Student: What surface of the target does this nanobody cover?

Tutor: The target is an HxlR family transcriptional regulator from Bacteroidota. The nanobody covers a helical patch rich in charged side chains, the neighbouring strands and a proline-rich loop. All structures and binding effects here are computed predictions, not laboratory measurements.

Student: I have both sequences, numbered sequentially along each chain rather than by an antibody scheme.

Target: MEKIYKIGSKTFNCPVALASNVINGKWKLQIINLLSSAEKVRYHVLKNDIVGISEKMLIQHLRELEADGLVSRKVYPVVPPMVEYALTKAGKNFVPVISSLREWGEQYKK

Starting nanobody: EVQLVESGGGVVQPGGSLRLSCAASGFDVEFVIMSWVRQAPGKGPEWVSSILEGEDEIYYADSVKGRFTISRDNSKNTLYLQMNSLRPEDTALYYCAREESVGGRVRYKSSQGTLVTVSS

In silico complex, binder last:
């Protein structure tokens, strides 16, 4: 019998497939990594620190990460409005995975 | 290159309406926070309205709520401000602006402005 794993309305037959779907996107891991090093980050900081990302791709990835419950978006009632992004609790629980990927990447390039 | 060109200003009687346009090039208005700002004669800049990136999350200054409507047409890459029930205190130079980052600092790129005069 095949096990079923879910996130929102999505279903998967393997937890690796679920995890792969959640981080699917060229820059999603880099976004999570940047957000892990600060409590909250403005849009333009993310845009500047991720090489080669377009504004469209950044917003698309942030929306997907928010929909998957890894990133929160907050609009502050200042003038003009300010938007900041942060990891949720679930997003913070992913950080050890980022650390493992970093270690692997450092060895792989040696 | 980022460019913003506004139009639609003019003279109107109190209670009248105007629609301002801001045509953008060099970026997509859909994915950037876009704002309208005004500057009355002899005063500093006053924020009017913003529409947030991605989805149409919209904010207004209290002085214009219920009378002004910000919108954008992503297919024409154009930002709009529909101004209804205009009052003499709405007289100002109106310009559109977007946030940009230069040298790691937050800056704003704005249009040159279009004059709106509300007088009888």
């Amino acid at each position: 019998m095949e096990k079923i794993y879910k996130i929102g309305s999505k279903t998967f037959n393997c937890p690796v497939a679920l995890a792969s779907n959640v981080i699917n996107g060229k820059w999603k891991l880099q976004i999570i990594n940047l957000l892990s090093s600060a409590e909250k980050v403005r849009y333009h900081v993310l845009k500047n620190d991720i090489v080669g990302i377009s504004e469209k791709m950044l917003i698309q990835h942030l929306r997907e990460l928010e929909a998957d419950g890894l990133v929160s978006r907050k609009v502050y009632p200042v003038v003009p409005p300010m938007v900041e992004y942060a990891l949720t609790k679930a997003g913070k629980n992913f950080v050890p995975v980022i650390s493992s990927l970093r270690e692997w990447g450092e060895q792989y390039k040696k | 290159e980022v460019q913003l060109v506004e139009s639609g200003g003019g003279v109107v009687q109190p209670g009248g309406s105007l629609r301002l346009s801001c045509a953008a090039s060099g970026f997509d208005v859909e994915f950037v926070i876009m704002s309208w700002v005004r500057q009355a004669p002899g005063k500093g800049p006053e924020w009017v309205s913003s529409i947030l990136e991605g989805e149409d999350e919209i904010y207004y200054a209290d002085s214009v709520k219920g009378r002004f409507t910000i919108s954008r047409d992503n297919s024409k890459n154009t930002l709009y401000l529909q101004m209804n029930s205009l009052r003499p205190e709405d007289t100002a130079l109106y310009y559109c602006a977007r946030e940009e980052s230069v040298g790691g600092r937050v800056r704003y790129k704005s249009s040159q402005g279009t004059l709106v005069t509300v007088s009888s």

Call the best design so far the template, and let every swap be in the binder. Does it bind better with Phe31→Tyr?

Tutor: No, it is predicted to bind about the same, so the template stays. Either ring lies against target Glu55, Lys56 and Ile59, and the added hydroxyl finds no evident partner.

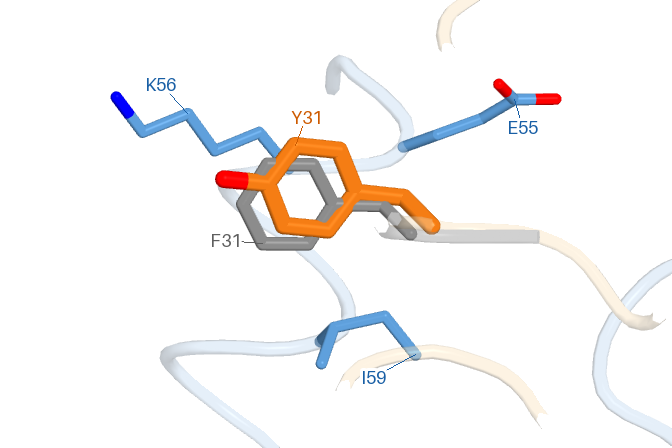
Phe31→Tyr beside target Glu55, Lys56 and Ile59, with the old side chain gray, the new one orange and target residues blue. Each close-up shows one of several predicted models, with close polar atoms joined by dashes; the text counts only contacts that most of the models share.

Student: Can the Ser101→Thr variant out-bind the template?

Tutor: No, it ties in the prediction, and Ser101 stays. Both side chains rest on target His44, so threonine's extra methyl seems to add little.

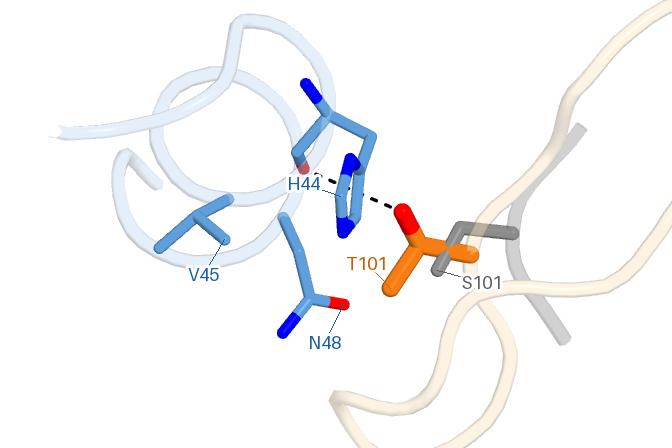
Ser101→Thr near target His44, Val45 and Asn48.

Student: True or false: Val32→Ile, Ile33→Pro and Glu53→Asp together weaken binding.

Tutor: True, predicted binding weakens, and the variant cannot be placed reliably. In the template, Glu53 forms salt bridges with target Arg63 and Arg73 and a hydrogen bond to target Tyr85. The shorter aspartate may not reach as well, or proline may distort the loop, but these swaps are not separated.

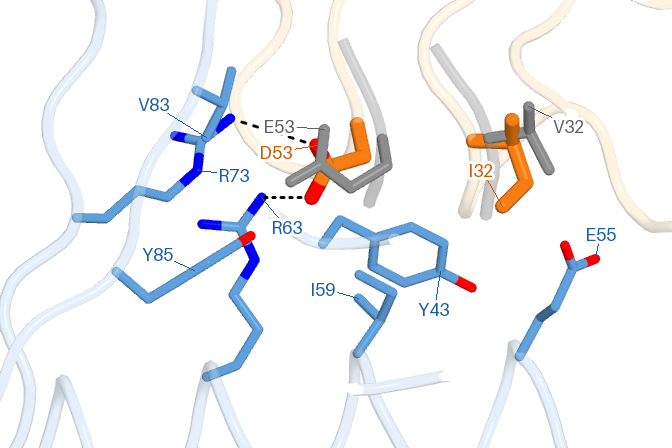
Glu53→Asp and Val32→Ile near target Glu55, Ile59, Arg63, Arg73 and Tyr85.

Student: Should I expect Tyr59→Arg, Ser101→Asp and Gly104→Ala to boost binding?

Tutor: No, expect a decline, with no dependable binding arrangement. Binder Tyr59 normally covers target Val75 and Pro81, a nonpolar patch that may suit arginine poorly. The new charge beside target His44 or the loss of a flexible glycine could also contribute.

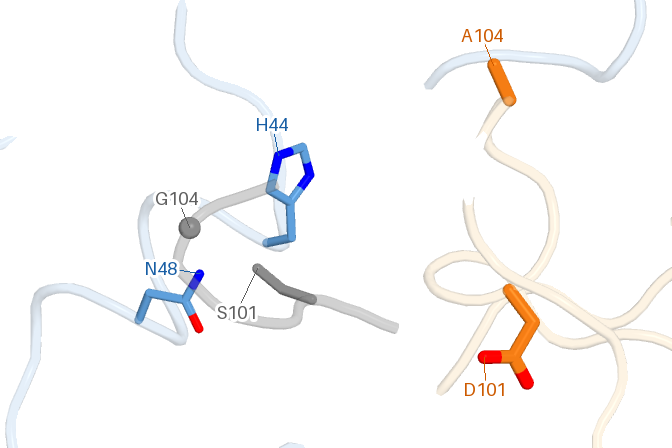
Ser101→Asp and Gly104→Ala, laid onto the template's pose, near target His44 and Asn48.

Student: Does the nanobody bind better with Glu53→Gln, Glu57→Ala and Glu99→Ala?

Tutor: No, it is predicted to bind far worse, and its position becomes uncertain. In the template, Glu53 pairs with target Arg63 and Arg73, Glu57 with target Arg73, and Glu99 with target Arg42. Neutralising them all probably removes important charge attraction, though each one's share is unknown.

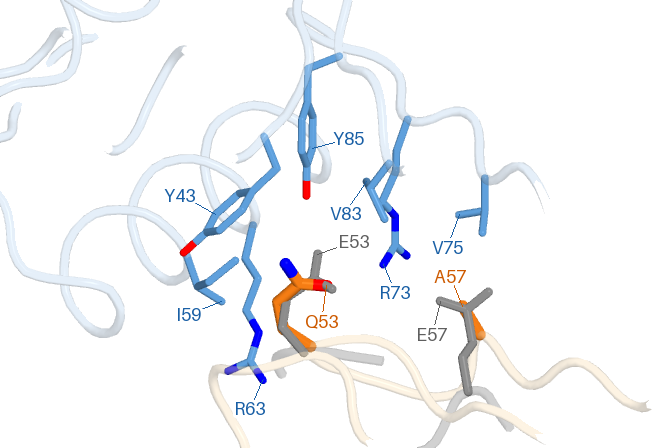
Glu53→Gln and Glu57→Ala near target Arg63, Arg73 and Tyr85.

Student: Can a variant with Ser50→Arg, Glu55→Leu and Val106→Ile out-bind the template?

Tutor: No, it falls far short in the prediction, without a convincing fit. The template's small Ser50 sits against target Pro81, where arginine may be too bulky. That is only a guess, since binder Val106, on target His44, and binder Glu55, grazing target Arg63, change too.

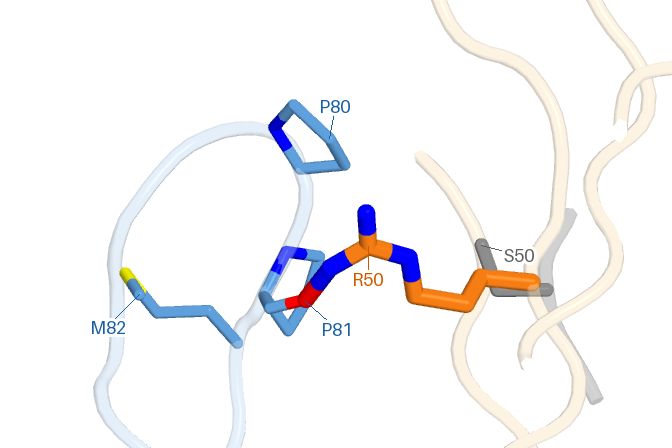
Ser50→Arg beside target Pro80, Pro81 and Met82.

Student: True or false: Phe31→Gly makes a weaker binder.

Tutor: True, it is modelled as weaker, with no settled placement. Glycine removes the whole side chain that lies on target Glu55, Lys56 and Ile59, presumably leaving their nonpolar portions uncovered.

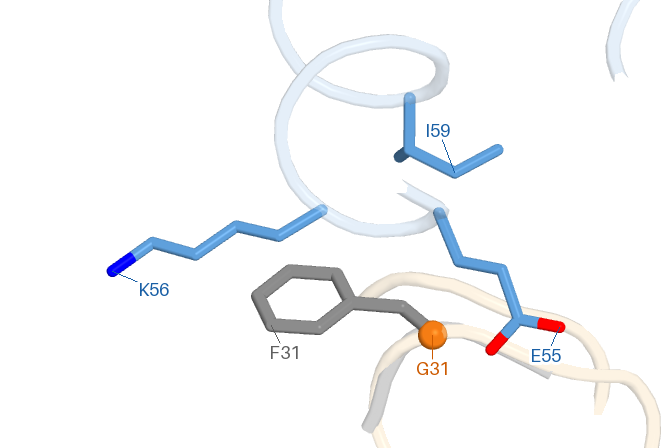
Phe31→Gly, laid onto the template's pose, beside target Glu55, Lys56 and Ile59.

Student: Should I expect Phe31→Ser to boost binding?

Tutor: No, expect a decline, and the docking is again unreliable. A small polar serine probably cannot replace the ring's broad contact with target Ile59 and the carbon chain of target Lys56.

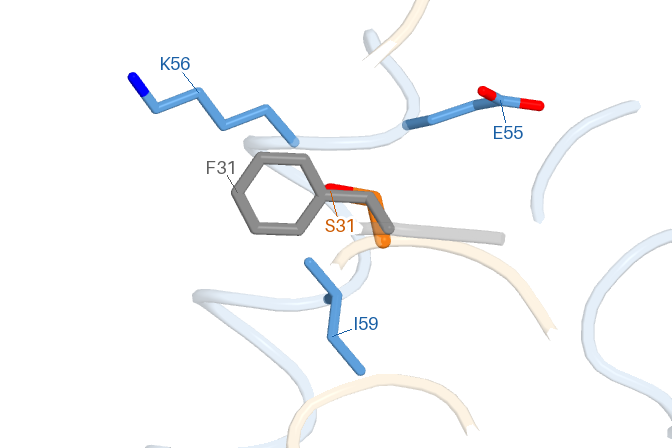
Phe31→Ser beside target Glu55, Lys56 and Ile59.

Student: Is binding better with Phe27→His, Phe31→Tyr and Leu52→Glu?

Tutor: No, it is computed to be far worse, and no trustworthy complex emerges. Tyr31 alone is tolerated, which points toward the other swaps. Glu52 puts a charge where leucine meets target Val75, while His27 might unsettle a binder loop, although the original Phe27 hardly reaches the target.

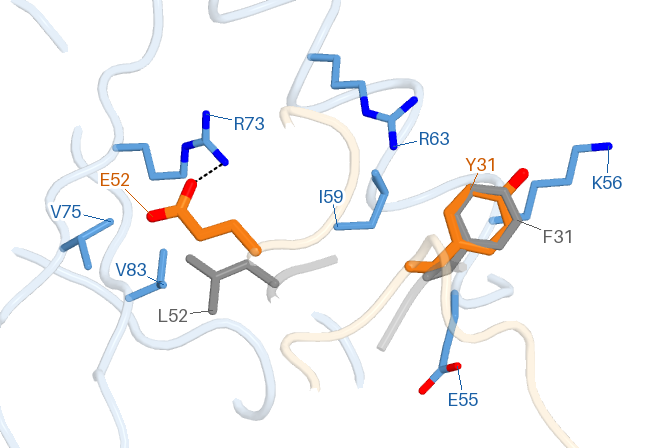
Phe31→Tyr and Leu52→Glu near target Lys56, Ile59, Val75 and Val83.

Student: Can the Phe31→Gln variant out-bind the template?

Tutor: No, its predicted binding falls far short, with no clear placement. Glutamine has length but lacks a flat nonpolar face, suggesting that the patch around target Ile59 favors a ring. The contacts don't explain why it fares worse than glycine.

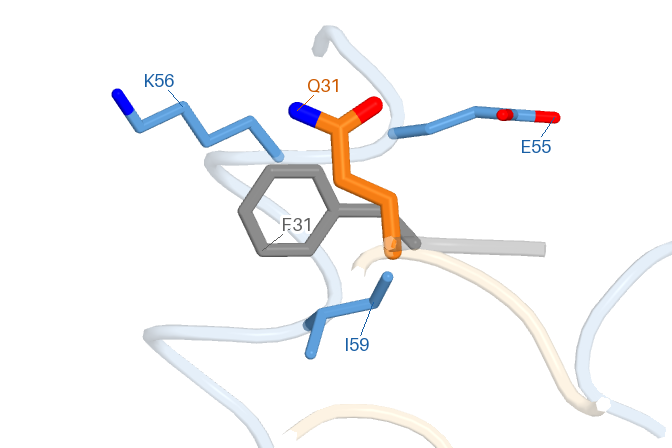
Phe31→Gln beside target Glu55, Lys56 and Ile59.

Student: True or false: Ser50→Pro weakens binding.

Tutor: False, predicted binding strengthens, and this becomes the template. Like serine, Pro50 touches target Pro81, but its nonpolar ring may match that surface better. Binder Leu52 now reaches target Pro81, binder Tyr59 meets target Pro77, and binder Val32 replaces Phe31 against target Glu55. Some contacts go, including binder Glu53's hydrogen bond to target Tyr85.

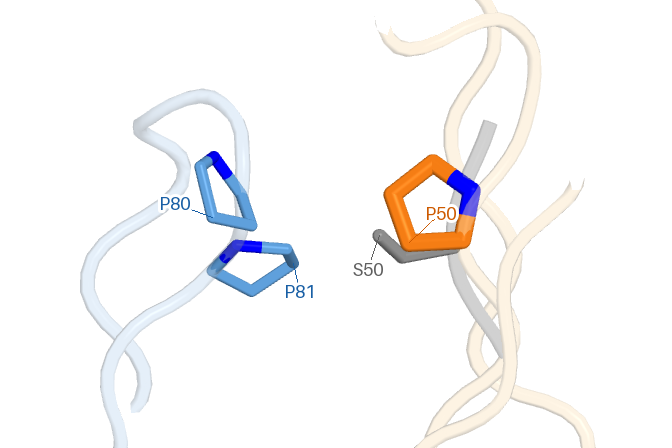
Ser50→Pro beside target Pro80 and Pro81.

Student: Should I expect Val106→Pro to boost binding?

Tutor: No, expect a decline. Proline keeps valine's contact with target His44, but binder Glu99 loses its packing there and binder Ser101 its hydrogen bond. A stiffer loop may cost more than it gains, even with a new backbone hydrogen bond from binder Gly104 to that histidine.

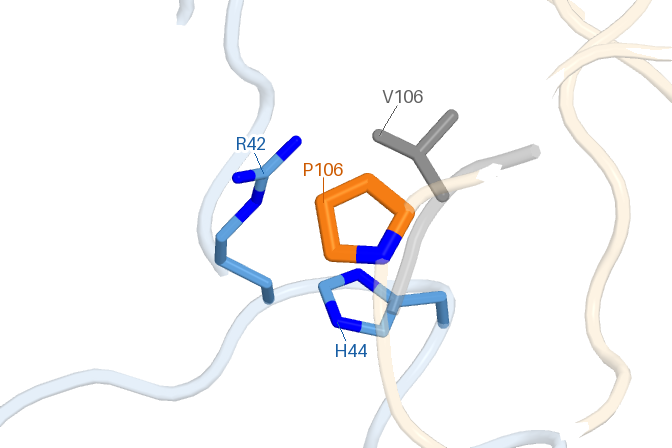
Val106→Pro near target Arg42 and His44.

Student: Does the nanobody bind better with Glu57→Asp?

Tutor: No, it is predicted to bind worse. The salt bridge to target Arg73 survives, while binder Glu99 slips off target His44. The shorter acid may pair less comfortably, but the contacts offer no clear cause.

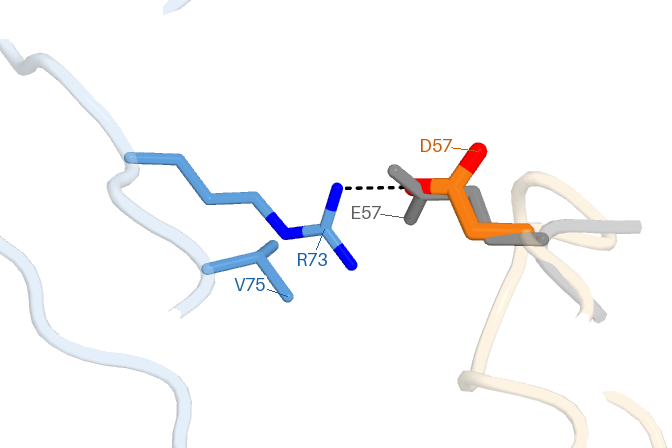
Glu57→Asp near target Arg73 and Val75.

Student: Can the Arg105→Lys variant out-bind the template?

Tutor: No, the prediction is a tie, so Arg105 stays. Both residues are positive and only brush target His44, leaving the interface essentially unchanged.

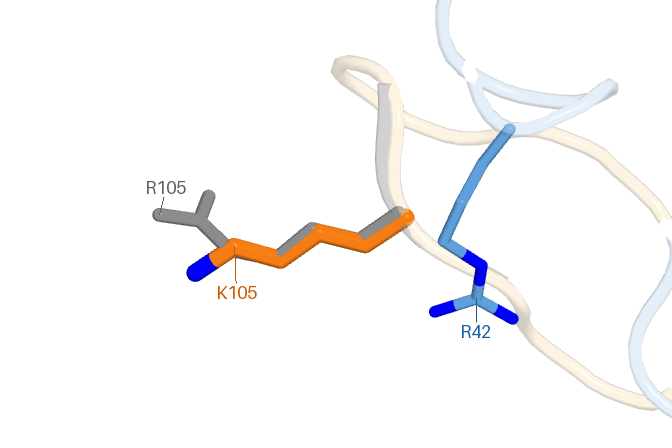
Arg105→Lys near target Arg42.

Student: True or false: with Pro50 in place, Phe31→Gln weakens binding.

Tutor: True, modelled binding becomes far weaker, and the placement is doubtful. The template's ring still rests on target Lys56 and Ile59, and Pro50 apparently cannot compensate for its loss.

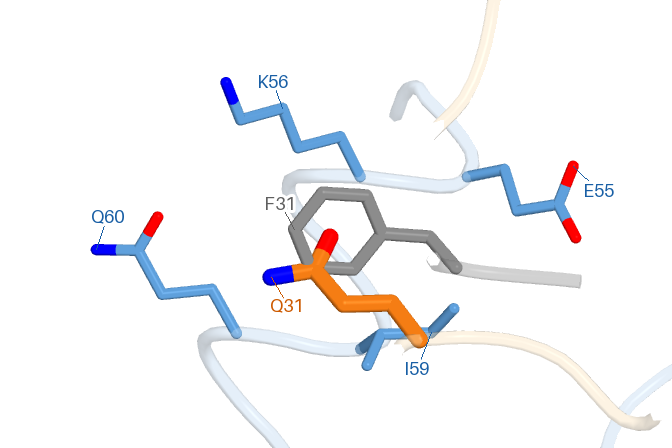
Phe31→Gln near target Glu55, Lys56, Ile59 and Gln60.

Student: Should I expect Ile33→Gln to boost binding?

Tutor: Yes, a boost is predicted, and Gln33 joins Pro50 in the template. Isoleucine only skims target Pro81 and Val83, whereas glutamine's amide hydrogen-bonds to the backbone of that proline. Even a nonpolar loop offers carbonyl oxygens, and reaching one plausibly explains the gain. Binder Tyr108 also settles against target Pro80.

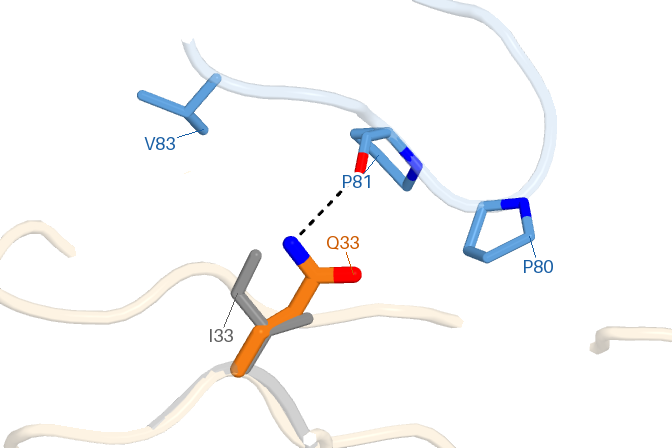
Ile33→Gln beside target Pro80, Pro81 and Val83.

Student: Is binding better with Gln33→Gly, Gly54→Asp and Gly104→His?

Tutor: No, it is predicted to be far worse. Asp54 gains a salt bridge to target Arg63, and His104 meets target Val45, Asn48 and Asp49, hydrogen-bonding to the last. But Gly33 loses the bond to target Pro81. That loss, or strain from replacing loop glycines, may outweigh the added contacts.

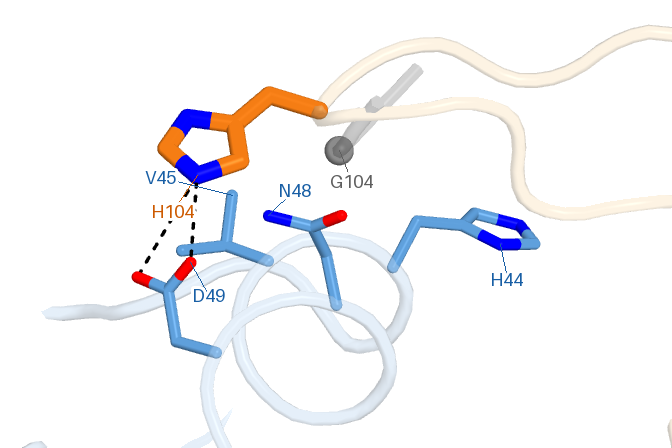
Gly104→His near target His44, Val45, Asn48 and Asp49.

Student: Can Phe31→Tyr out-bind the template now that it carries Pro50 and Gln33?

Tutor: No, it ties in the prediction, and Phe31 stays. Tyrosine keeps the contacts with target Lys56 and Ile59, touches target Arg63 and hydrogen-bonds to target Gln60. That bond may merely repay the cost of taking the hydroxyl out of water.

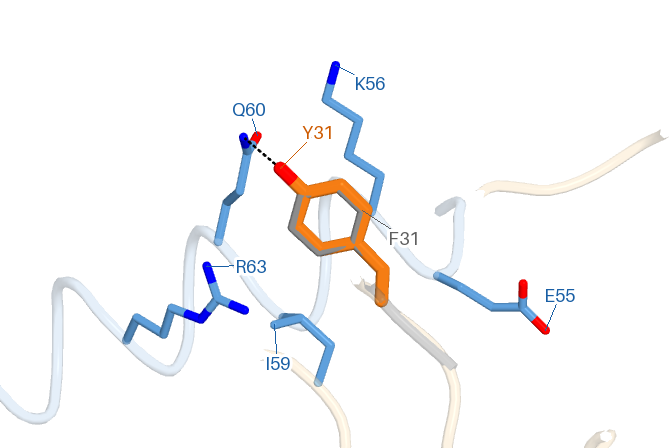
Phe31→Tyr near target Lys56, Ile59, Gln60 and Arg63.

Student: True or false: Phe31→Tyr, Val106→Pro and Tyr108→Trp together weaken binding.

Tutor: False, predicted binding strengthens, and all three enter the template. Tyr31 retains the ring's contacts and adds packing and a hydrogen bond at target Gln60. Pro106 stays on target His44, and Trp108 offers target Pro80 a broader ring than tyrosine does. Tyr31 alone ties, and Pro106 alone loses on an earlier template, so the gain may come from tryptophan or from the combination. No variant isolates Trp108.

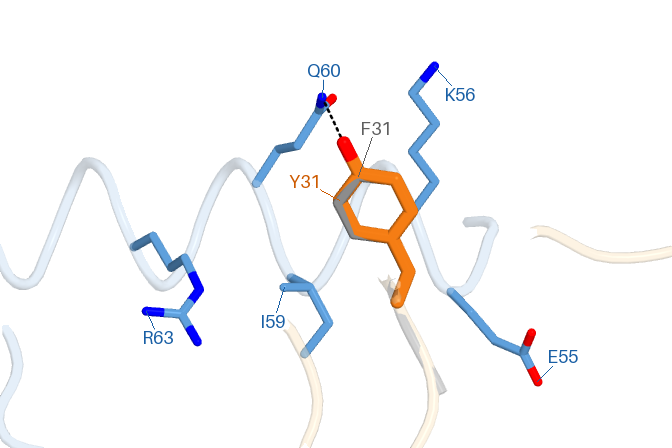
Phe31→Tyr beside target Glu55, Lys56, Ile59, Gln60 and Arg63.

Student: Which design is best overall?

Tutor: That one, carrying Phe31→Tyr, Ile33→Gln, Ser50→Pro, Val106→Pro and Tyr108→Trp. It is predicted to bind far better than the start, though confidence in its modelled interface is moderate.

Final nanobody: EVQLVESGGGVVQPGGSLRLSCAASGFDVEYVQMSWVRQAPGKGPEWVSPILEGEDEIYYADSVKGRFTISRDNSKNTLYLQMNSLRPEDTALYYCAREESVGGRPRWKSSQGTLVTVSS

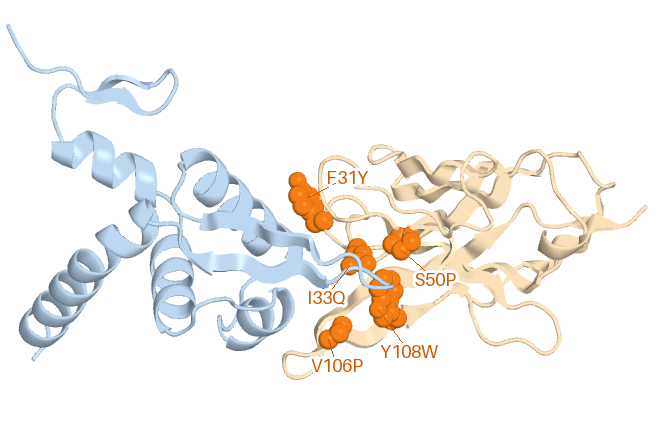
The whole final complex, with the target pale blue, the binder pale orange and side chains that differ from the start as orange spheres.

Student: So what does this target want from a binder?

Tutor: The predictions favor an aromatic ring, phenylalanine or tyrosine, at binder position 31 against target Lys56 and Ile59. At target Pro81, they favor a compact proline at binder position 50 and a glutamine at 33 that reaches the backbone. Around these, binder Trp47, Leu52, Tyr59 and Trp108 cover the nonpolar loop and strands.

They also favor keeping binder Glu53 and Glu57 facing target Arg73. In the best design, binder Arg98 pairs with target Glu55, while binder Glu99, Ser101 and Pro106 gather around target His44, with that proline favored only alongside its companion swaps.

They disfavor glycine, serine or glutamine at binder position 31, shortening Glu57, and neutralising the interface glutamates together. Charged residues at binder positions 50, 52 and 59 also look risky, although that evidence comes only from combined swaps.